Biochemist: The glycine at the very tip of the target's tail stands out in this site. The target is the molybdopterin synthase sulfur carrier subunit from Alphaproteobacteria, and the binder is a nanobody.

Target sequence: MKLVYFASVREAIGLSSEEFDVPQDACTVGDLVVRISARSEDHARALHDLPRLRFALDQNMATADTPLLGAQELAIFPPVTGG

Starting nanobody: QLQLQESGPGLVKPSETLSLTCTVSGGSVNDIYAENGWIRQPPGKGLEWIGHIFFLGITDYNPSLENRVTISVDTSKNQFSLKLSSVTAADTAVYYCARLEYDVESPDNNISDYRGQGTLVTVSS

Predicted complex (target, then binder):
Amino acid sequence: MKLVYFASVREAIGLSSEEFDVPQDACTVGDLVVRISARSEDHARALHDLPRLRFALDQNMATADTPLLGAQELAIFPPVTGG
Amino acid sequence: QLQLQESGPGLVKPSETLSLTCTVSGGSVNDIYAENGWIRQPPGKGLEWIGHIFFLGITDYNPSLENRVTISVDTSKNQFSLKLSSVTAADTAVYYCARLEYDVESPDNNISDYRGQGTLVTVSS
């Protein structure tokens, strides 16, 4: 699966995109993000606040509960900063 | 060739809303692998990131400005815009529209960076 990181997520990880092998036991976006966060300290820091992150799965808005269902691309956006 | 052009008033009164538009040519404002946004440079200071807008209308704002900033897209005109409310003299700066394009097919994570020529906005009574 191709991962695309936007804005401050990209800056924190240091990559705009990367390939990631989806584990067989990862069923939802949230399952996958937990696995991605384990890739490095930078990934963990960028992705630690999973409930506030925003996602798109194959270019459609998604949540952490959205099933992966063989999707080919996950985009990850930073949380909305509260005022 | 992709080009960005800022437009809007160069003078804004204190407490009012600064409003700028960026016209995109040679590309789509709604490109999936692009971030369109705004940066500014106050006189004698460095560049300050204001915010970006992505596909699906997703935004990311500088936390220090987020309560006063709105960035939006007009796909029919191929434009994106900045509104900064409640301006003061501290908001006087050269404002640039900016765009990052991601090459998601490249293993090198190449990014193309585009910027307009800049427009001075002065906040003064």
């Amino acid at each position: 699966m191709k991962l695309v990181y936007f804005a401050s997520v990209r800056e924190a990880i240091g990559l705009s995109s990367e390939e990631f092998d989806v584990p067989q036991d990862a069923c939802t976006v949230g399952d996958l993000v937990v696995r991605i966060s384990a890739r490095s300290e930078d990934h963990a820091r960028a992705l630690h606040d999973l409930p506030r992150l925003r996602f798109a799965l194959d270019q459609n808005m998604a949540t952490a509960d959205t099933p992966l269902l063989g999707a080919q691309e996950l985009a990850i956006f930073p949380p909305v900063t509260g005022g | 060739q992709l080009q960005l052009q800022e437009s809007g008033p160069g003078l804004v009164k204190p407490s009012e809303t600064l409003s700028l538009t960026c016209t995109v040519s040679g590309g789509s404002v709604n490109d999936i692998y692009a971030e369109n946004g705004w940066i500014r440079q106050p006189p004698g200071k460095g560049l300050e990131w204001i915010g970006h807008i992505f596909f699906l209308g997703i935004t990311d704002y500088n936390p220090s400005l987020e309560n006063r900033v709105t960035i939006s897209v007009d796909t029919s005109k191929n434009q994106f815009s900045l509104k900064l409310s409640s301006v003061t003299a501290a908001d006087t700066a050269v404002y640039y529209c900016a765009r990052l394009e991601y090459d998601v097919e490249s293993p090198d994570n190449n990014i193309s960076d585009y910027r307009g020529q800049g427009t001075l906005v002065t906040v003064s009574s």

How should I read the comparisons?

Structural biologist: The structures and outcomes all come from computation, so they are plausible predictions that no measurement has checked. Each variant is compared with the best design so far, called the reference. Mutations are always in the binder, and numbering runs sequentially along each chain, with no antibody scheme.

Biochemist: What does I32->R + T59->W + E105->D do to the starting design?

Structural biologist: It is predicted to boost binding and becomes the reference. In CDR2, binder T59 has a backbone hydrogen bond to target R54, whereas W59 pairs its backbone with those of target T81 and G82 and lies against the tail out to G83. Binder D60 also gains a hydrogen bond to target T81. Binder R32 keeps the isoleucine's contact with target Q59, adding a hydrogen bond there and a salt bridge to target E73, while binder D105 pairs with target K2, where the glutamate has no steady partner. Both the hold on the tail and the charge pairing may help.

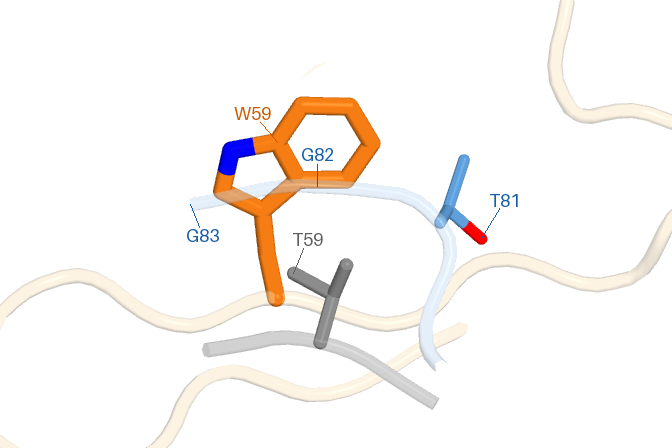
Binder T59->W beside target T81, G82 and G83, with the old side chain gray, the new one orange and target residues blue. Only one of the repeated predictions is pictured each time, with dashes for its possible hydrogen bonds; the text counts only contacts that most of the models share.

Biochemist: How about N109->K + N110->Q + I111->M, all in CDR3?

Structural biologist: The modelled interaction gets much weaker. In the reference, binder N109 hydrogen-bonds to the backbone of target S16 and S17, binder N110 grazes target S16, and binder I111 rests against target R10 and S16. Longer side chains may fit poorly here, but the variant cannot be placed reliably, so its contacts are unknown.

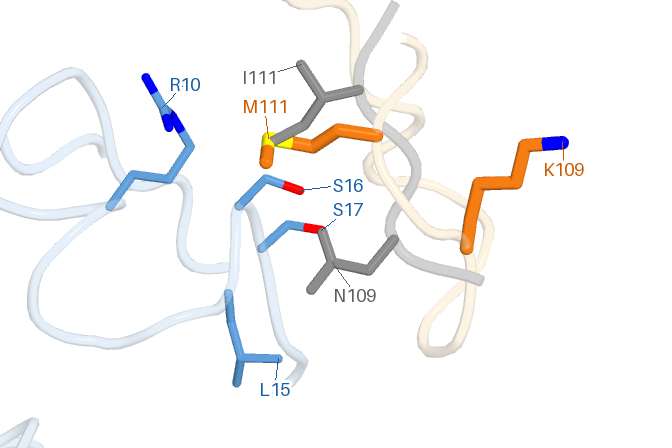
Binder N109->K + I111->M with target R10, L15, S16 and S17.

Biochemist: And E35->L + W59->T + I111->Q?

Structural biologist: The predicted effect is strongly negative, and no dependable binding geometry emerges. Leucine cannot reproduce the hydrogen bond from binder E35 to the backbone of target A7, and threonine offers the tail far less surface than tryptophan. Glutamine also puts a polar group where binder I111 meets target R10 and S16. Any of these could contribute.

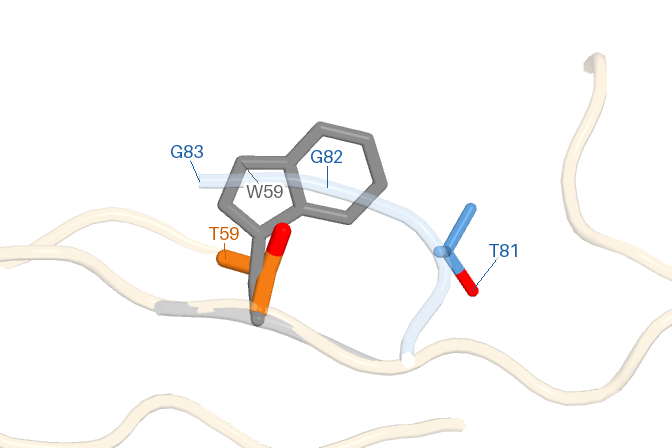
Binder W59->T, overlaid on the reference pose, near target T81, G82 and G83.

Biochemist: What happens with E35->I + N109->W + I111->S?

Structural biologist: That is expected to reduce affinity sharply. Binder E35 and N109 both use polar side chains to reach target backbone, and their replacements are largely hydrophobic. Serine removes most of the bulk that binder I111 sets against target R10. These are inferences from the reference, since the variant's placement is uncertain.

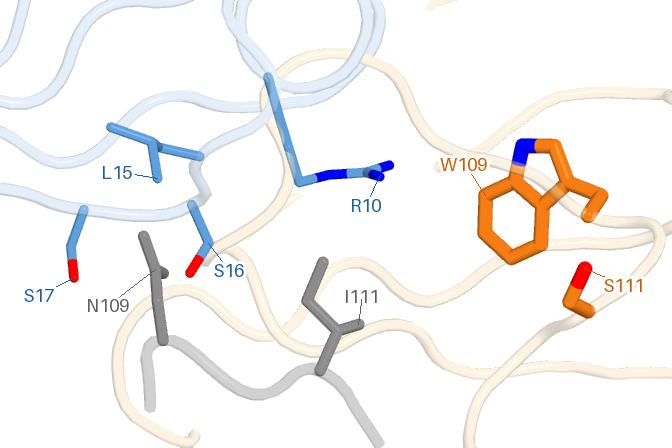
Binder N109->W + I111->S, overlaid on the reference pose, near target R10, L15, S16 and S17.

Biochemist: What about E35->T + L56->S + N109->V?

Structural biologist: It is predicted to diminish binding greatly, leaving no trustworthy complex to inspect. Threonine may be too short to reach target A7 as binder E35 does. Serine would give up much of binder L56's contact with target Q59, N60 and M61, and a valine side chain cannot hydrogen-bond to target S16 or S17.

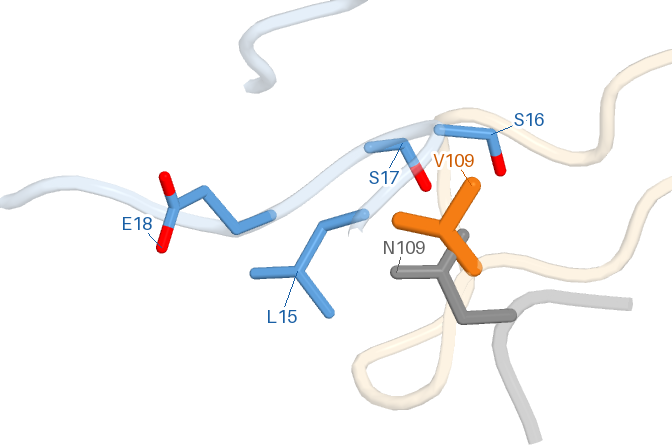
Binder N109->V, superimposed on the reference pose, beside target L15 through E18.

Biochemist: How does H52->W + L56->S + N109->T compare?

Structural biologist: Its modelled interaction is far weaker. Binder H52 only brushes target A7, and tryptophan may be too large for that spot. Binder position 56 again loses its leucine, and threonine at 109, though polar, lacks the amide that reaches target S16 and S17. Without a credible arrangement of the two proteins, the cause stays open.

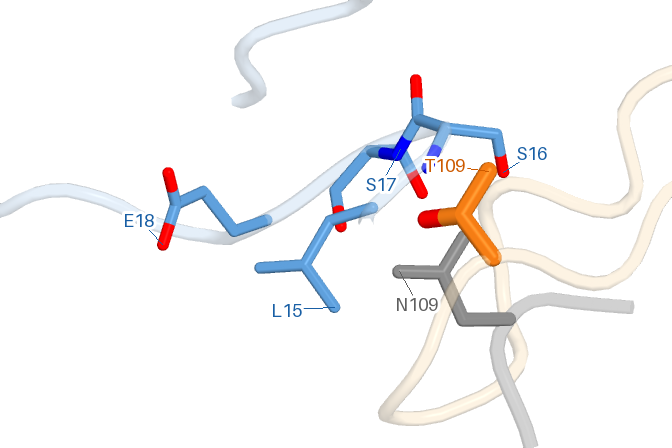
Binder N109->T, superimposed on the reference pose, beside target L15 through E18.

Biochemist: Suppose the mutations are R32->K + L56->G + W59->T.

Structural biologist: Expected affinity falls steeply, and the nanobody finds no convincing position. Lysine keeps the charge of binder R32 but may not span target Q59 and E73 as arginine does. The other mutations strip CDR2 of side-chain surface that meets target Q59 through M61 and the tail.

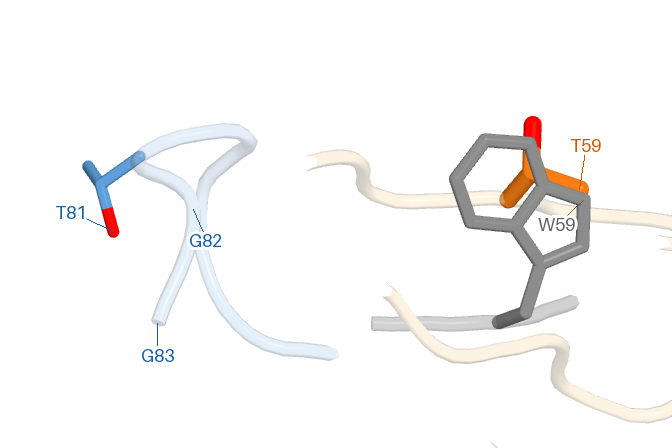
Binder W59->T with target T81, G82 and G83.

Biochemist: What comes of F54->H + V104->L + N109->S?

Structural biologist: A large negative effect is predicted. Binder F54 sits against target F6, A7 and F77, a hydrophobic patch that probably suits histidine less well. Leucine enlarges binder V104 beside target K2, V4 and S17, and serine shortens the reach of binder N109. The variant's own contacts are too uncertain to describe.

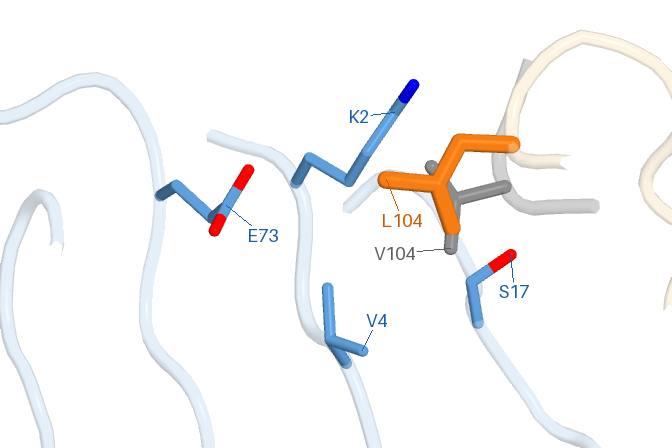
Binder V104->L with target K2, V4, S17 and E73.

Biochemist: And R32->S + Y102->L + V104->E?

Structural biologist: This is predicted to diminish binding severely, with no reliable docked structure. Serine cannot keep binder R32's salt bridge to target E73. Leucine removes the ring that binder Y102 lays against target F6, R10 and S16, along with its hydrogen-bonding hydroxyl, and glutamate would bring a charge next to the nonpolar target V4.

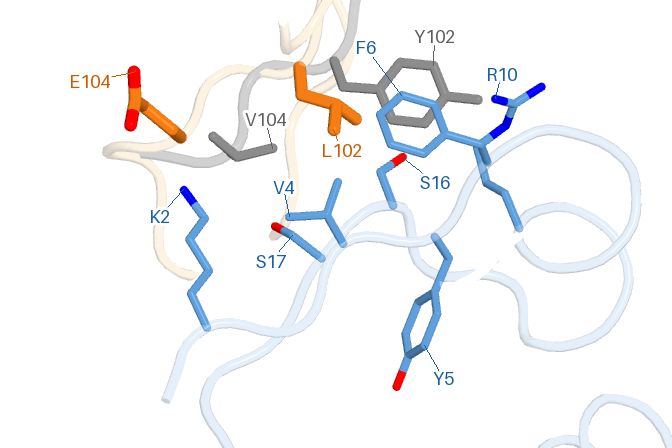
Binder Y102->L + V104->E with target K2, V4, F6, R10, S16 and S17.

Biochemist: What does I58->F + N109->G give?

Structural biologist: The modelled interaction gets stronger, so this is the new reference. Binder F58 keeps the isoleucine's contacts with target M61, F77 and V80 and extends to G83. Binder G109 gives up the asparagine's side-chain bonds and hydrogen-bonds to target S16 through its own backbone. Nearby packing shifts too: binder F54 trades target A7 for V80, and binder L56 leaves target M61. The ring may cover the hydrophobic surface better, or glycine may let CDR3 settle more comfortably, but their shares cannot be separated.

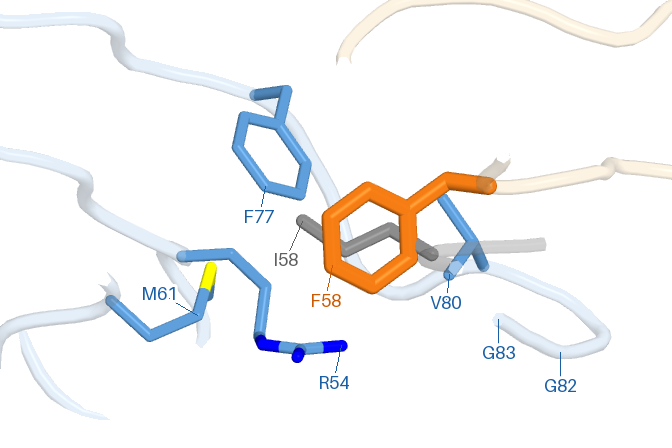
Binder I58->F with target R54, M61, F77, V80, G82 and G83.

Biochemist: From there, what about W59->T + G109->N?

Structural biologist: The pair is expected to reduce affinity. Binder T59 hydrogen-bonds to the backbone of target T81 but loses the tryptophan's packing along the tail, and binder D60 loses its own bond to that target threonine. Binder N109 recovers its side-chain bonds to target S16 and S17, so restoring those is evidently not enough in this combination.

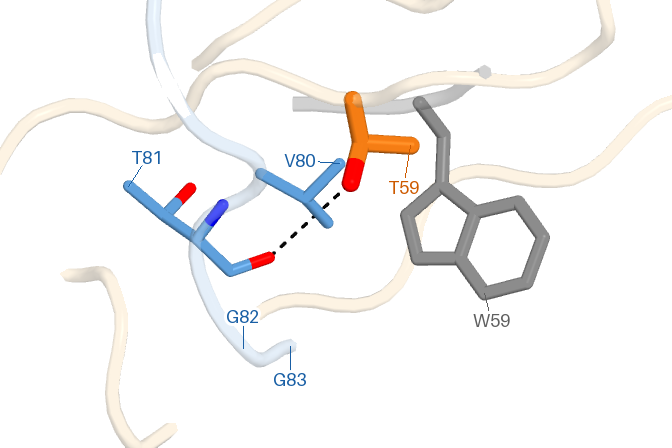
Binder W59->T with target V80 through G83.

Biochemist: How does L56->Q + W59->Q + N110->T fare?

Structural biologist: Predicted binding is much weaker, and the complex is poorly defined. Flexible, polar glutamines replace the binder leucine that touches target Q59 and the tryptophan along the tail, which plausibly costs packing. Binder N110 bonds to target S16 through its backbone, so that contact says little about the threonine.

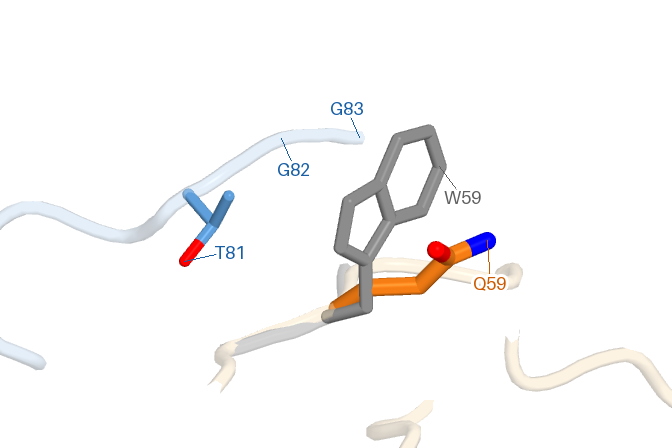
Binder W59->Q, overlaid on the reference pose, near target T81, G82 and G83.

Biochemist: And Y61->D + L100->I + Y102->F?

Structural biologist: That is expected to enhance affinity greatly, and all three mutations pass into the reference. Binder D61 hydrogen-bonds to target T81 with its side chain, where Y61 uses its backbone. Binder F102 keeps the tyrosine's packing against target V4, F6, R10 and S16 but loses the hydrogen bonds to target Y5 and R10, suggesting that the hydroxyl is dispensable. Binder position 100 only skims target R10 either way. Elsewhere, binder R32 regains its salt bridge to target E73, and binder E35 and F54 again touch target F6 and A7, respectively. These modest changes do not fully explain so large a gain.

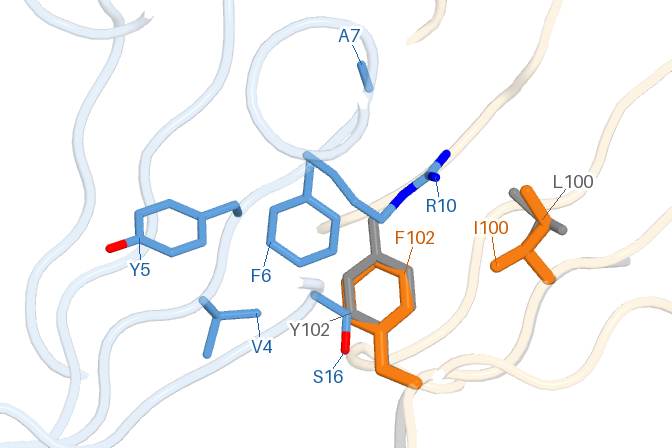
Binder Y102->F + L100->I with target V4, Y5, F6, A7, R10 and S16.

Biochemist: What is the effect of W59->T + V104->G + I111->V?

Structural biologist: The modelled interaction weakens a great deal. Binder T59 still bonds to target T81 but no longer holds G82, and binder D60 and D61 both lose their bonds to target T81. Binder G104 replaces the valine's light touch on target K2 with a backbone hydrogen bond, binder V111 loses a marginal contact with target R10, and binder F102 slips off target F6. A looser hold on the tail is a likely contributor.

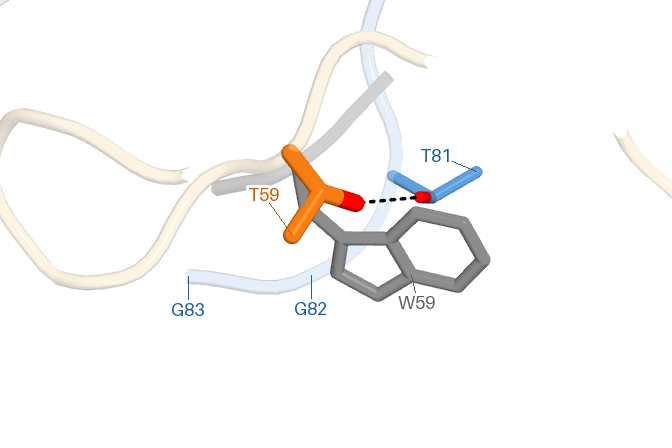
Binder W59->T beside target T81, G82 and G83.

Biochemist: What about D61->N + V104->Q?

Structural biologist: The predicted effect is negative. Binder Q104 gains a hydrogen bond to target K2, which valine hardly reaches. However, binder N61 loses the aspartate's bond to target T81, and the salt bridge between binder R32 and target E73 disappears. A carboxylate may be a better hydrogen-bond acceptor for that threonine than a neutral amide.

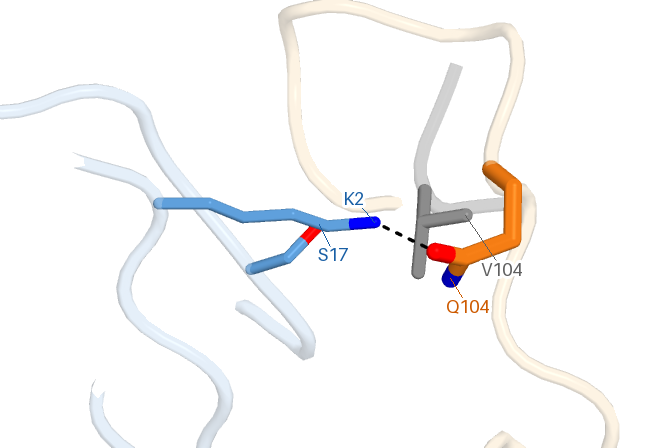
Binder V104->Q with target K2 and S17.

Biochemist: And W59->T + I100->E + G109->N?

Structural biologist: It is predicted to diminish binding substantially. Binder E100 turns a glancing contact with target R10 into a salt bridge, and binder N109 bonds to target S16 and S17 in place of glycine's backbone contacts. Yet the tryptophan's tail packing is gone, and binder D60 and D61 again release target T81. New polar contacts need not pay off, since their groups must shed water to form them.

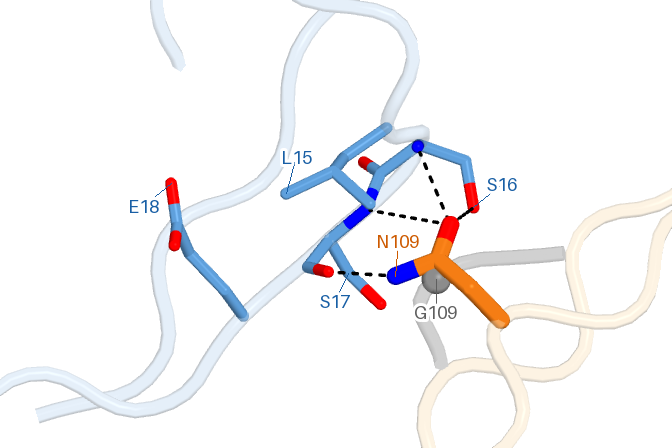
Binder G109->N with target L15, S16, S17 and E18.

Biochemist: How does F54->W + D60->Y + V104->D turn out?

Structural biologist: Expected affinity is far lower, and no binding mode is well supported. Tryptophan may crowd the place where binder F54 meets target F6, A7, F77 and V80. Tyrosine removes the binder D60 carboxylate that bonds to target T81. Binder V104 makes only faint contacts, which reveal little about aspartate there.

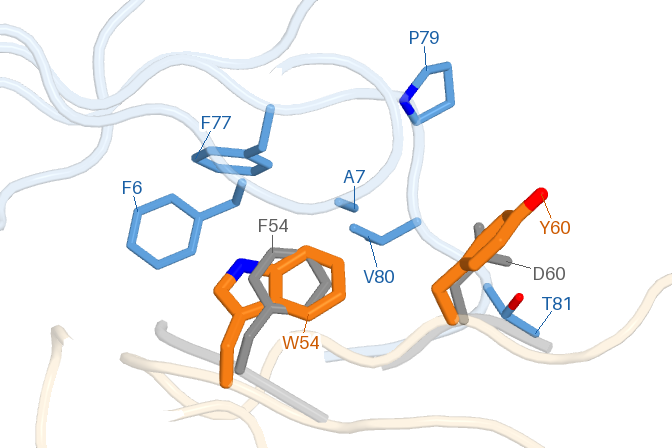
Binder F54->W + D60->Y with target F6, A7, F77, P79, V80 and T81.

Biochemist: Which design ranks highest overall?

Structural biologist: The one carrying I32->R + I58->F + T59->W + Y61->D + L100->I + Y102->F + E105->D + N109->G, whose modelled interaction is far stronger than the starting nanobody's.

Its sequence: QLQLQESGPGLVKPSETLSLTCTVSGGSVNDRYAENGWIRQPPGKGLEWIGHIFFLGFWDDNPSLENRVTISVDTSKNQFSLKLSSVTAADTAVYYCARIEFDVDSPDGNISDYRGQGTLVTVSS

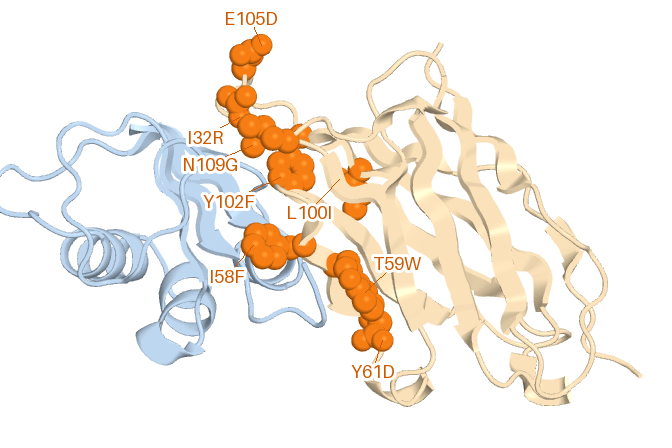
The whole final complex, with the target pale blue, the binder pale orange and side chains that differ from the start as orange spheres.

Biochemist: So what does this target want from a binder?

Structural biologist: The predictions favor an aromatic core, with binder F54, F55 and F58 covering the hydrophobic surface around target F6, M61, F77 and V80, and binder F102 against target V4, F6 and R10. They also favor holding the tail, with binder W59 along target T81 and G82 and binder D60 and D61 hydrogen-bonding to that threonine. At the rim, they favor complementary charges, binder R32 for target E73 and binder E35 for target R10, and a glycine at binder 109 whose backbone meets target S16.

They argue against replacing binder W59 with threonine or glutamine, swapping F54 for histidine or tryptophan, removing the charge of E35, making L56 small or polar, or putting bulk at 109. Every variant that replaces binder V104 also ranks lower, despite its light contacts. Because the mutations come in groups, each preference is an inference from combinations, but together they favor preserving the aromatic core and the hold on the tail over adding a polar contact at the edge.